# Minibinder design against the Aspergillus Ecp2 effector protein domain-containing protein

Target sequence: MKAATVISALAIATGATAAGVQCGQQYAPVSNIKNCINFLKDKGTADCEVGGGNGGFCKDGSAVILGHGVRKTNCQNIAAAAEAILGQCTNADGKSAGGRSTIGGNENIYITVERA

Starting binder sequence: NVVYDKSFEFVRRAYNKHLKLSRSKRKALLRRLFRAFIKAQGFGLSPKETEDLFQRLFAKAEFIAKNSGGFPSINQ

Modelled complex:
């Protein structure tokens, strides 16, 4: 309750789907998101980390992948979450997508894919 | 989500207008301006909700500003 702020609900409150994925409305180009996913996959087993006050794991063109409650995790966890968002939250034209996905079982630890 | 979109546009514009300030001074100024913006818009956010949204949007605007060109990047 206290960890779930109105802002999080306001920012992401569209269409929930399976496995902690919720689709958003800040859609970014799928090609940019795929570039970020490929970049993260190329890191192998390395950890990805955001700095102290920032929330970004990747930016390409008009897409960003941001962390929420997560500072450091294996880059593959972020790639998998972004792929889940693409799988469930791509618009009908196939060209844009956006949303959030938890990384583990904690609803307060998630990433978002958003328009830059 | 109108609240998020309008709030981000405000924070991003303000971030880019004050690049000459140090980060700490920029963040402090933008926090004050953002609180006034939220009140003026009548979004009805509590002080905690306003601060939480500000932290998220400032971080987003900053990340975008630092990564405005080229290839995908992360902190390394």
């Amino acid at each position: 309750m206290k960890a779930a702020t109105v802002i999080s609900a306001l920012a992401i409150a569209t269409g929930a789907t399976a496995a902690g994925v919720q689709c958003g409305q800040q859609y970014a180009p799928v090609s940019n998101i795929k570039n970020c996913i490929n970049f993260l996959k190329d890191k192998g087993t390395a950890d990805c980390e955001v700095g102290g006050g920032n929330g970004g794991f990747c930016k390409d063109g008009s897409a960003v992948i941001l962390g929420h409650g997560v500072r450091k995790t294996n880059c593959q966890n972020i790639a998998a979450a972004a792929e889940a968002i693409l799988g469930q939250c791509t618009n009908a034209d196939g060209k844009s997508a956006g949303g959030r996905s938890t990384i583990g079982g904690n609803e307060n630890i998630y990433i978002t894919v958003e328009r830059a | 989500n109108v609240v998020y979109d309008k709030s981000f546009e405000f924070v991003r514009r303000a971030y880019n207008k004050h690049l000459k300030l140090s980060r700490s001074k920029r963040k402090a100024l933008l926090r004050r301006l953002f609180r006034a913006f939220i009140k003026a818009q009548g979004f009805g956010l509590s002080p905690k909700e306003t601060e939480d949204l500000f932290q998220r949007l400032f971080a987003k605007a900053e990340f975008i500003a630092k990564n405005s060109g080229g290839f995908p990047s992360i902190n390394q």

The structures and binding effects described here, however plausible, are computed predictions and have not been measured.

## The binder's helices and the target's strands

The first candidate, D5N+I64Y, is computed to be strongly unfavorable relative to the starting design. Binder D5, in helix 1, hydrogen-bonds to target Q26, while I64, in helix 3, rests against target K59, V64 and A116. The mutant cannot be placed reliably on the target. Tyrosine may be too bulky for this site, but its effect cannot be separated from the loss of charge at position 5.

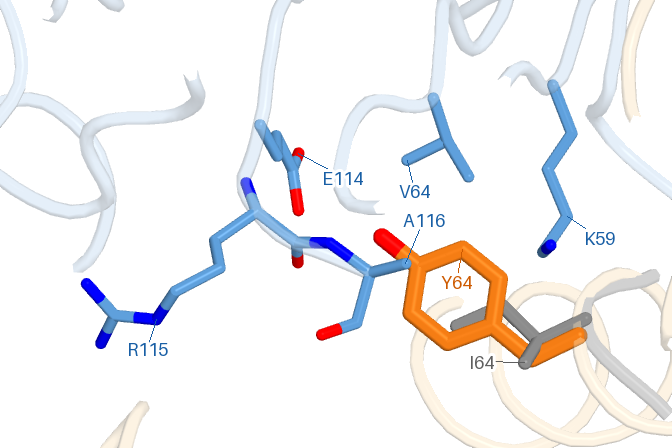
I64Y overlaid on the earlier pose near target K59, V64 and A116, with the old side chain gray, the new one orange and target residues blue. Only one of the repeated predictions is pictured each time, with dashes for its possible hydrogen bonds; the description keeps to bonds found in a majority of the models.

R23M+F63L is also computed to be highly unfavorable. Binder R23, in helix 2, only grazes target G53, whereas F63, in helix 3, lies across target G56, C58, K59 and V64. Glycine leaves a strand's backbone accessible to a flat ring, which leucine may imitate poorly. With paired mutations and an uncertain pose, this remains an inference.

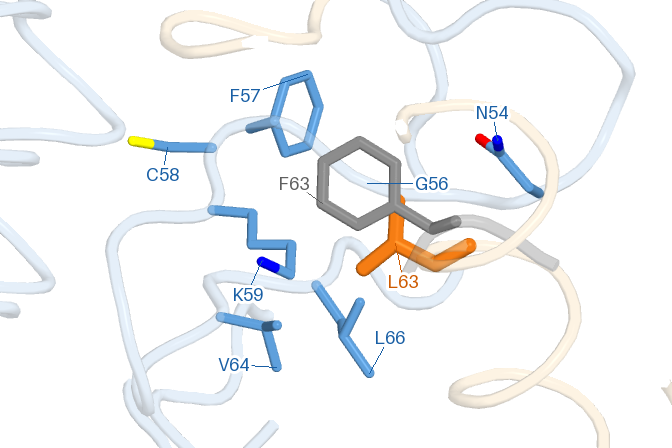
F63L beside target G56, C58, K59 and V64.

For D5N+L45A, the computed effect is very unfavorable. Binder L45 sits in a loop without lasting target contact, and D5 bonds to target Q26. Asparagine can still form hydrogen bonds, so the missing charge may matter, or alanine may weaken the binder's own fold. No dependable pose is available to decide.

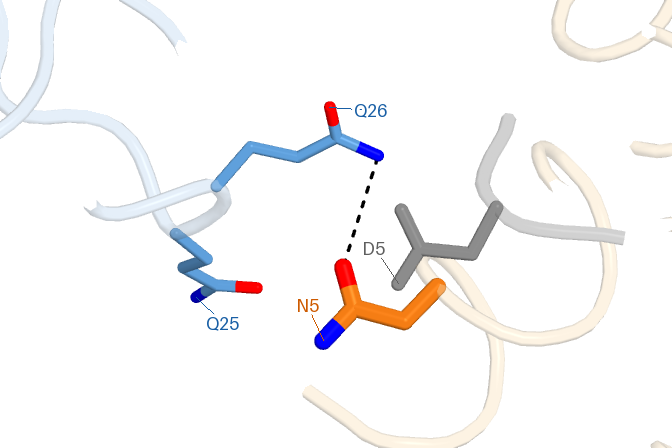
D5N near target Q25 and Q26.

On its own, I64T is computed to be unfavorable, and the binder's placement becomes doubtful. Threonine keeps isoleucine's branching but is smaller and polar. It probably offers less nonpolar surface to target V64, A116 and the hydrocarbon stem of K59.

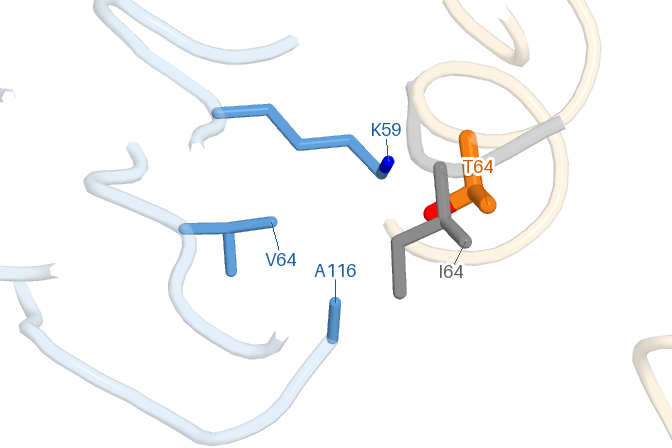
I64T among target K59, V64 and A116.

Y4H+E49K gives an unfavorable prediction. In helix 1, binder Y4 leans on target Q26 and hydrogen-bonds to target E114; in helix 3, binder E49 just brushes target V6. The shorter histidine might not reach E114, although the mutant's pose is unresolved and the charge reversal could contribute.

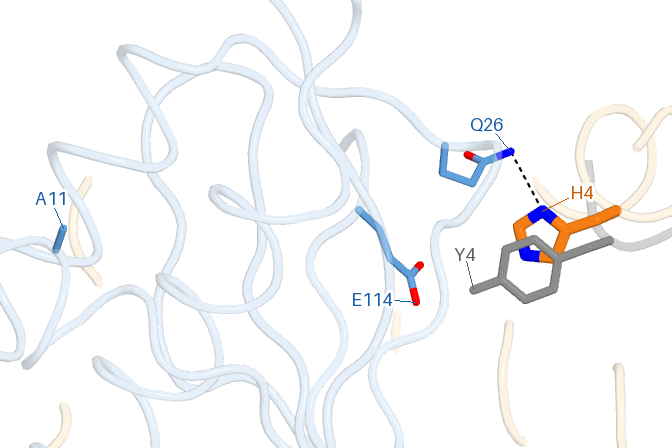
Y4H near target A11, Q26 and E114.

The candidate D52N+R56E is computed to be strongly unfavorable. Both positions belong to binder helix 3. D52 has no persistent target partner, but R56 hydrogen-bonds to target S8, H68 and Y110 and also lies against H68. Glutamate is shorter and cannot donate hydrogen bonds as arginine does, which may help explain why no reliable complex emerges.

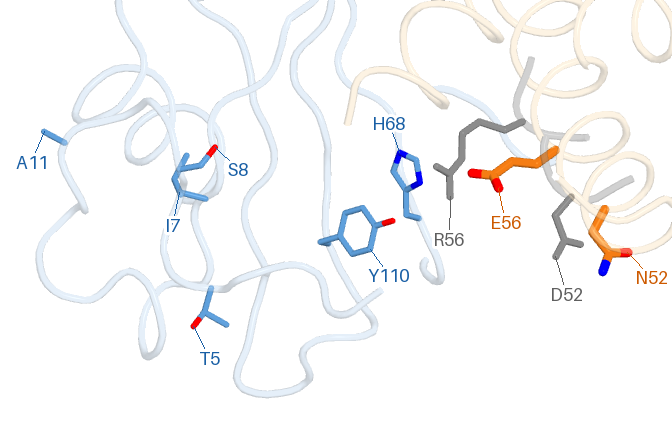
D52N+R56E with target S8, H68 and Y110.

R56V+K60R is likewise computed to be very unfavorable, with no well-defined pose. Valine removes the polar group at binder position 56. A helical turn away, binder K60 lies along target L66 and E114, forms a salt bridge with E114, and hydrogen-bonds to target Q26 and the R115 backbone. Arginine preserves that charge, but its broader tip may fit poorly. Either mutation could be responsible.

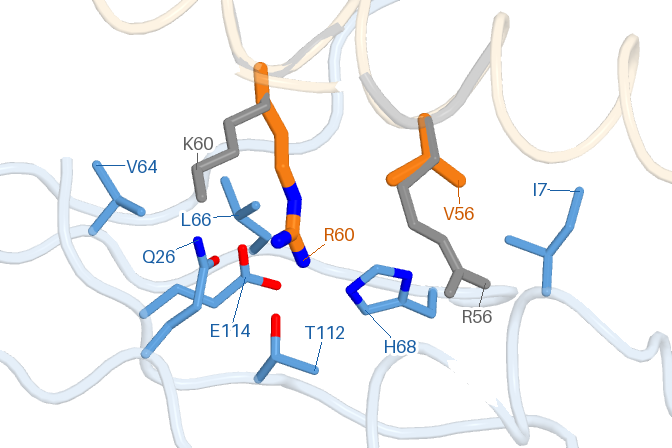
R56V+K60R overlaid on the earlier pose near target Q26, L66, H68 and E114.

The single mutation R12W is computed to be unfavorable. From helix 1, binder R12 hydrogen-bonds to the backbone of target A116, the end of the chain shown. A rigid indole probably cannot reproduce arginine's flexible polar reach, though the mutant's contacts are uncertain. The starting binder remains the best design so far.

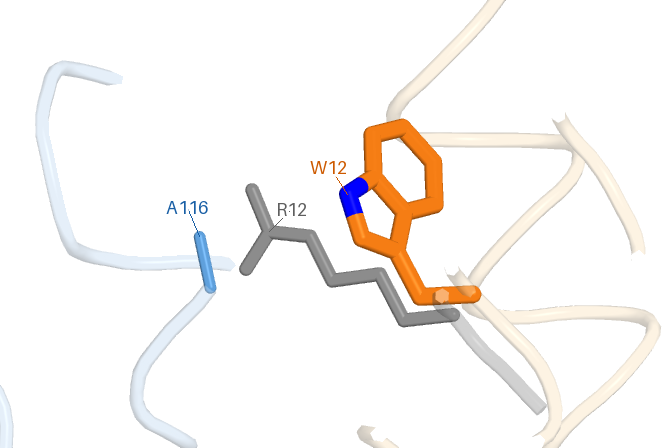
R12W beside target A116.

E49W+R56H is computed to be favorable and becomes the best design so far. Binder position 49 gives up its faint contact with target V6 and finds no regular replacement. Position 56 trades its bonds to target S8, H68 and Y110 for contact with target A9 and a hydrogen bond to E114. The pose shifts, and binder I64 loses contact with target V64. A compact hydrogen-bonding ring may suit this arrangement, but this pair does not isolate the histidine's contribution.

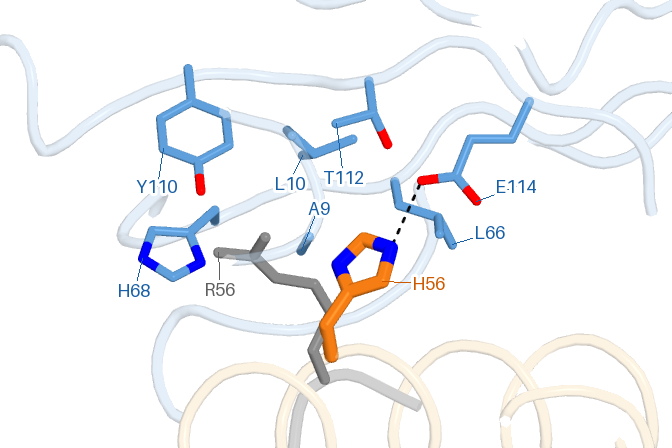
R56H among target A9, H68, Y110 and E114.

## The patch around target C58 and K59

Added to this design, A59T+P72D is computed to be roughly neutral and is not retained. In binder helix 3, T59 keeps alanine's contact with target N54 and also reaches G55. Loop residue P72 had rested on target F39, C58 and D60, whereas aspartate only skims target K59. Elsewhere, binder F63 gains contact with target L66, and binder F71 with target N35 and D60. The gains and losses may cancel.

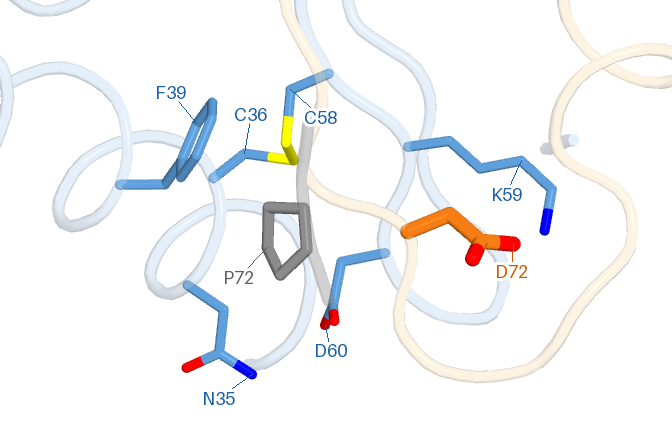
P72D near target F39, C58, K59 and D60.

I64R is computed to be highly unfavorable. Isoleucine now contacts target K59 and A116, and its replacement leaves the binder without a trustworthy pose. Arginine could crowd the site and bring positive charge near target K59 and R115. Together with I64T, this suggests a preference for a medium-sized nonpolar side chain.

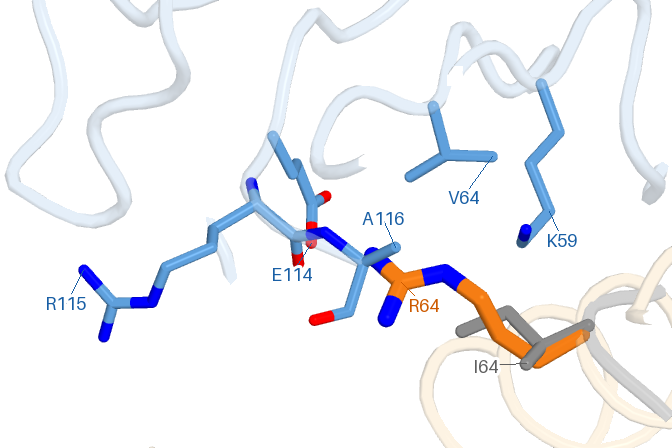
I64R overlaid on the earlier pose near target K59, R115 and A116.

The prediction for F63V+S73F is strongly unfavorable. Binder F63 covers target G56, F57, C58, K59 and V64, while loop residue S73 lightly touches target F39 and F57 through K59. Valine may cover too little of the strand, or the added ring may crowd the loop; the uncertain complex cannot distinguish these possibilities.

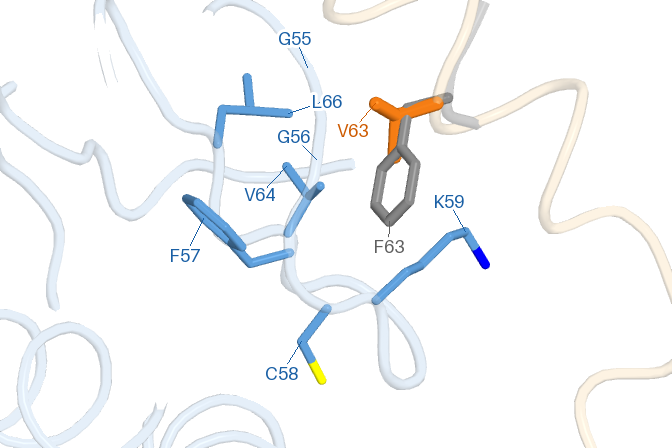
F63V overlaid on the earlier pose beside target G56 through K59 and V64.

F63H+I64Y is computed to be very unfavorable too, and yields no credible placement. These binder neighbors together present a nonpolar face to target G56 through K59, V64 and A116. Histidine makes that face more polar and tyrosine makes it bulkier, so both could spoil the fit.

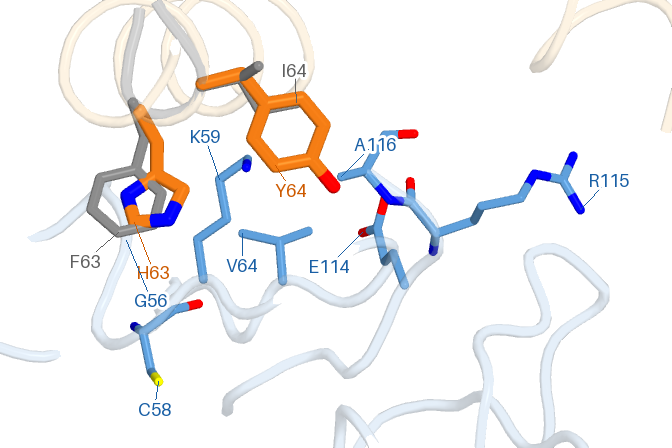
F63H+I64Y overlaid on the earlier pose near target G56, C58, K59, V64 and A116.

Taken alone, F63L is computed to be strongly unfavorable. The ring's contacts with target G56 through K59 and V64 give way to an unresolved pose. Because leucine is also nonpolar, hydrophobicity seems insufficient here: phenylalanine's size and flatness probably matter.

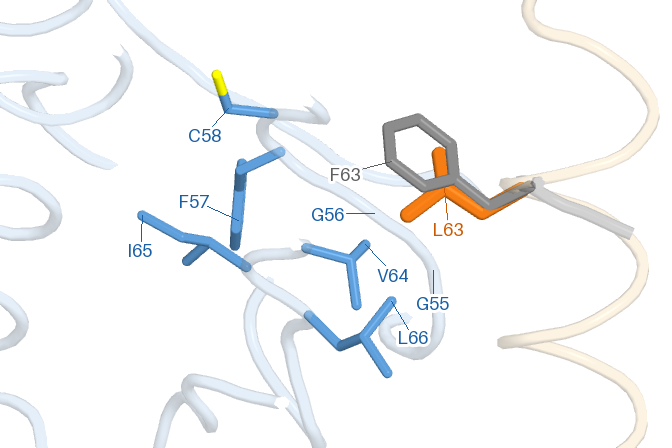
F63L beside target G56, F57, C58 and V64.

## The binder's tail and its neighbors

Q76H is computed to be favorable and joins E49W+R56H in the best design so far. The binder's terminal glutamine had only glancing contact with target E49, and histidine has no consistent partner. Binder P72 also loses its contacts with target F39 and D60. These changes do not explain the improvement.

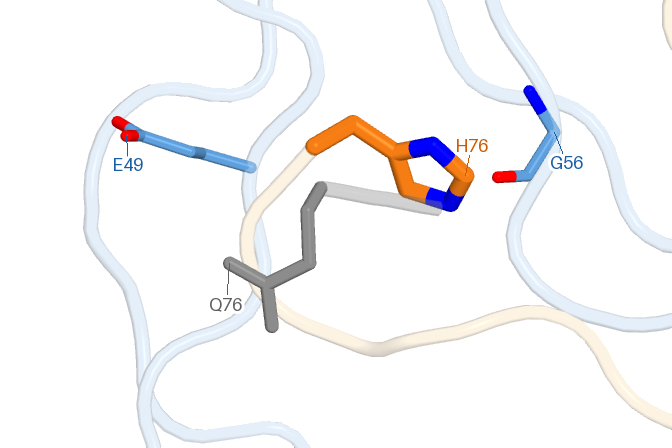
Q76H with target E49 and G56.

With F63H+H76K, the computed effect is highly unfavorable, and the pose becomes uncertain. Binder H76 has no lasting target contact, while F63 spans target G56 through K59. Position 63 is therefore the likelier cause, although it is not isolated. Histidine is flat and aromatic, but perhaps too small and polar for this surface.

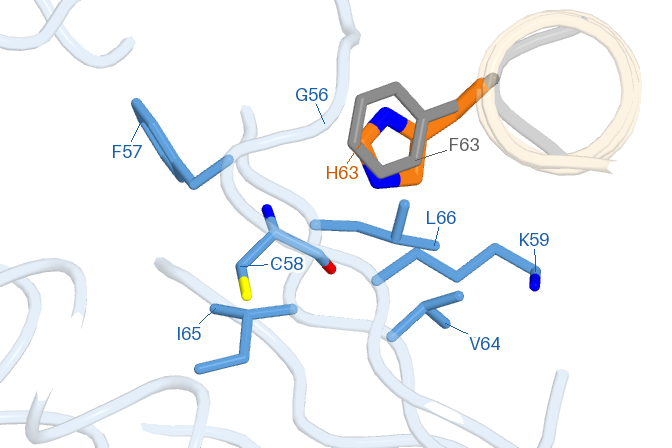
F63H overlaid on the earlier pose beside target G56, F57, C58 and K59.

W49E+F71N is computed to be favorable, and both mutations are kept. Binder position 49 returns to glutamate, exchanging a faint contact with target T14 for one with V6. In the tail, F71 had lain against target N35, C36, F39, C58 and D60; asparagine merely brushes F39 and C58. Binder N1 and Y4 also lose contact with target A9 and A13, respectively. Polar residues might suit these partly exposed positions, but the contacts do not account for the gain, and neither mutation can be credited alone.

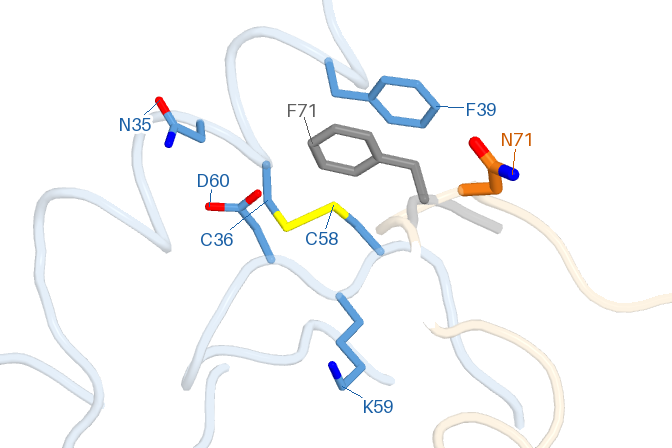
F71N near target N35, C36, F39, C58 and D60.

## The whole interface

The best design overall carries R56H+F71N+Q76H. It is computed to be far more favorable than the starting binder, and its interface is predicted with confidence.

Final binder sequence: NVVYDKSFEFVRRAYNKHLKLSRSKRKALLRRLFRAFIKAQGFGLSPKETEDLFQHLFAKAEFIAKNSGGNPSINH

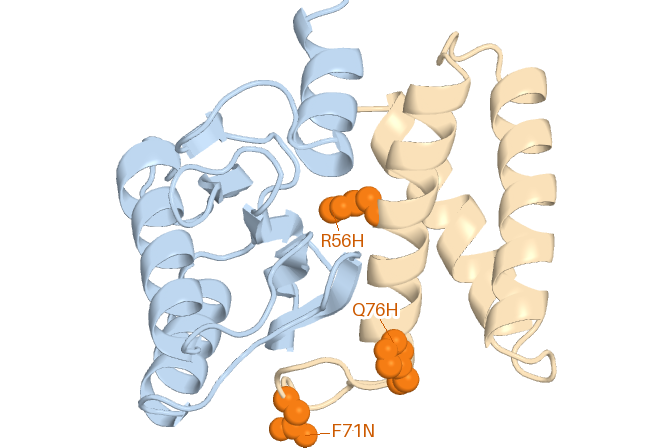
The final complex, with the target pale blue, the binder pale orange and the R56H+F71N+Q76H side chains as orange spheres.

The predictions favor a binder that lays helix 3 against the target's strands. Binder position 63 calls for phenylalanine, whose broad ring covers target G56 through K59 and V64. Position 64 suits a medium-sized nonpolar residue, isoleucine, against target K59 and A116. Binder A59 and I74 add nonpolar contacts with target N54 and G56, respectively.

The favored polar contacts center on target E114, which takes hydrogen bonds from binder Y4 and H56 and forms a salt bridge with binder K60. That lysine also contacts target L66 and A116 and bonds to the R115 backbone, while Y4 rests against target I12 and Q26. The acidic binder D5 bonds to target Q26 and pairs with R115. Support for these side chains comes from modelled contacts and paired mutations, so their individual importance is less certain.

The predictions argue against leucine at binder position 63, threonine or arginine at 64, and tryptophan at 12. More tentatively, they disfavor valine or histidine at 63, tyrosine at 64, glutamate or valine at 56, and the tested replacements of Y4, D5 and K60. In the tail they favor H76 and, alongside binder E49, N71, even though neither tail residue makes substantial contact with the target.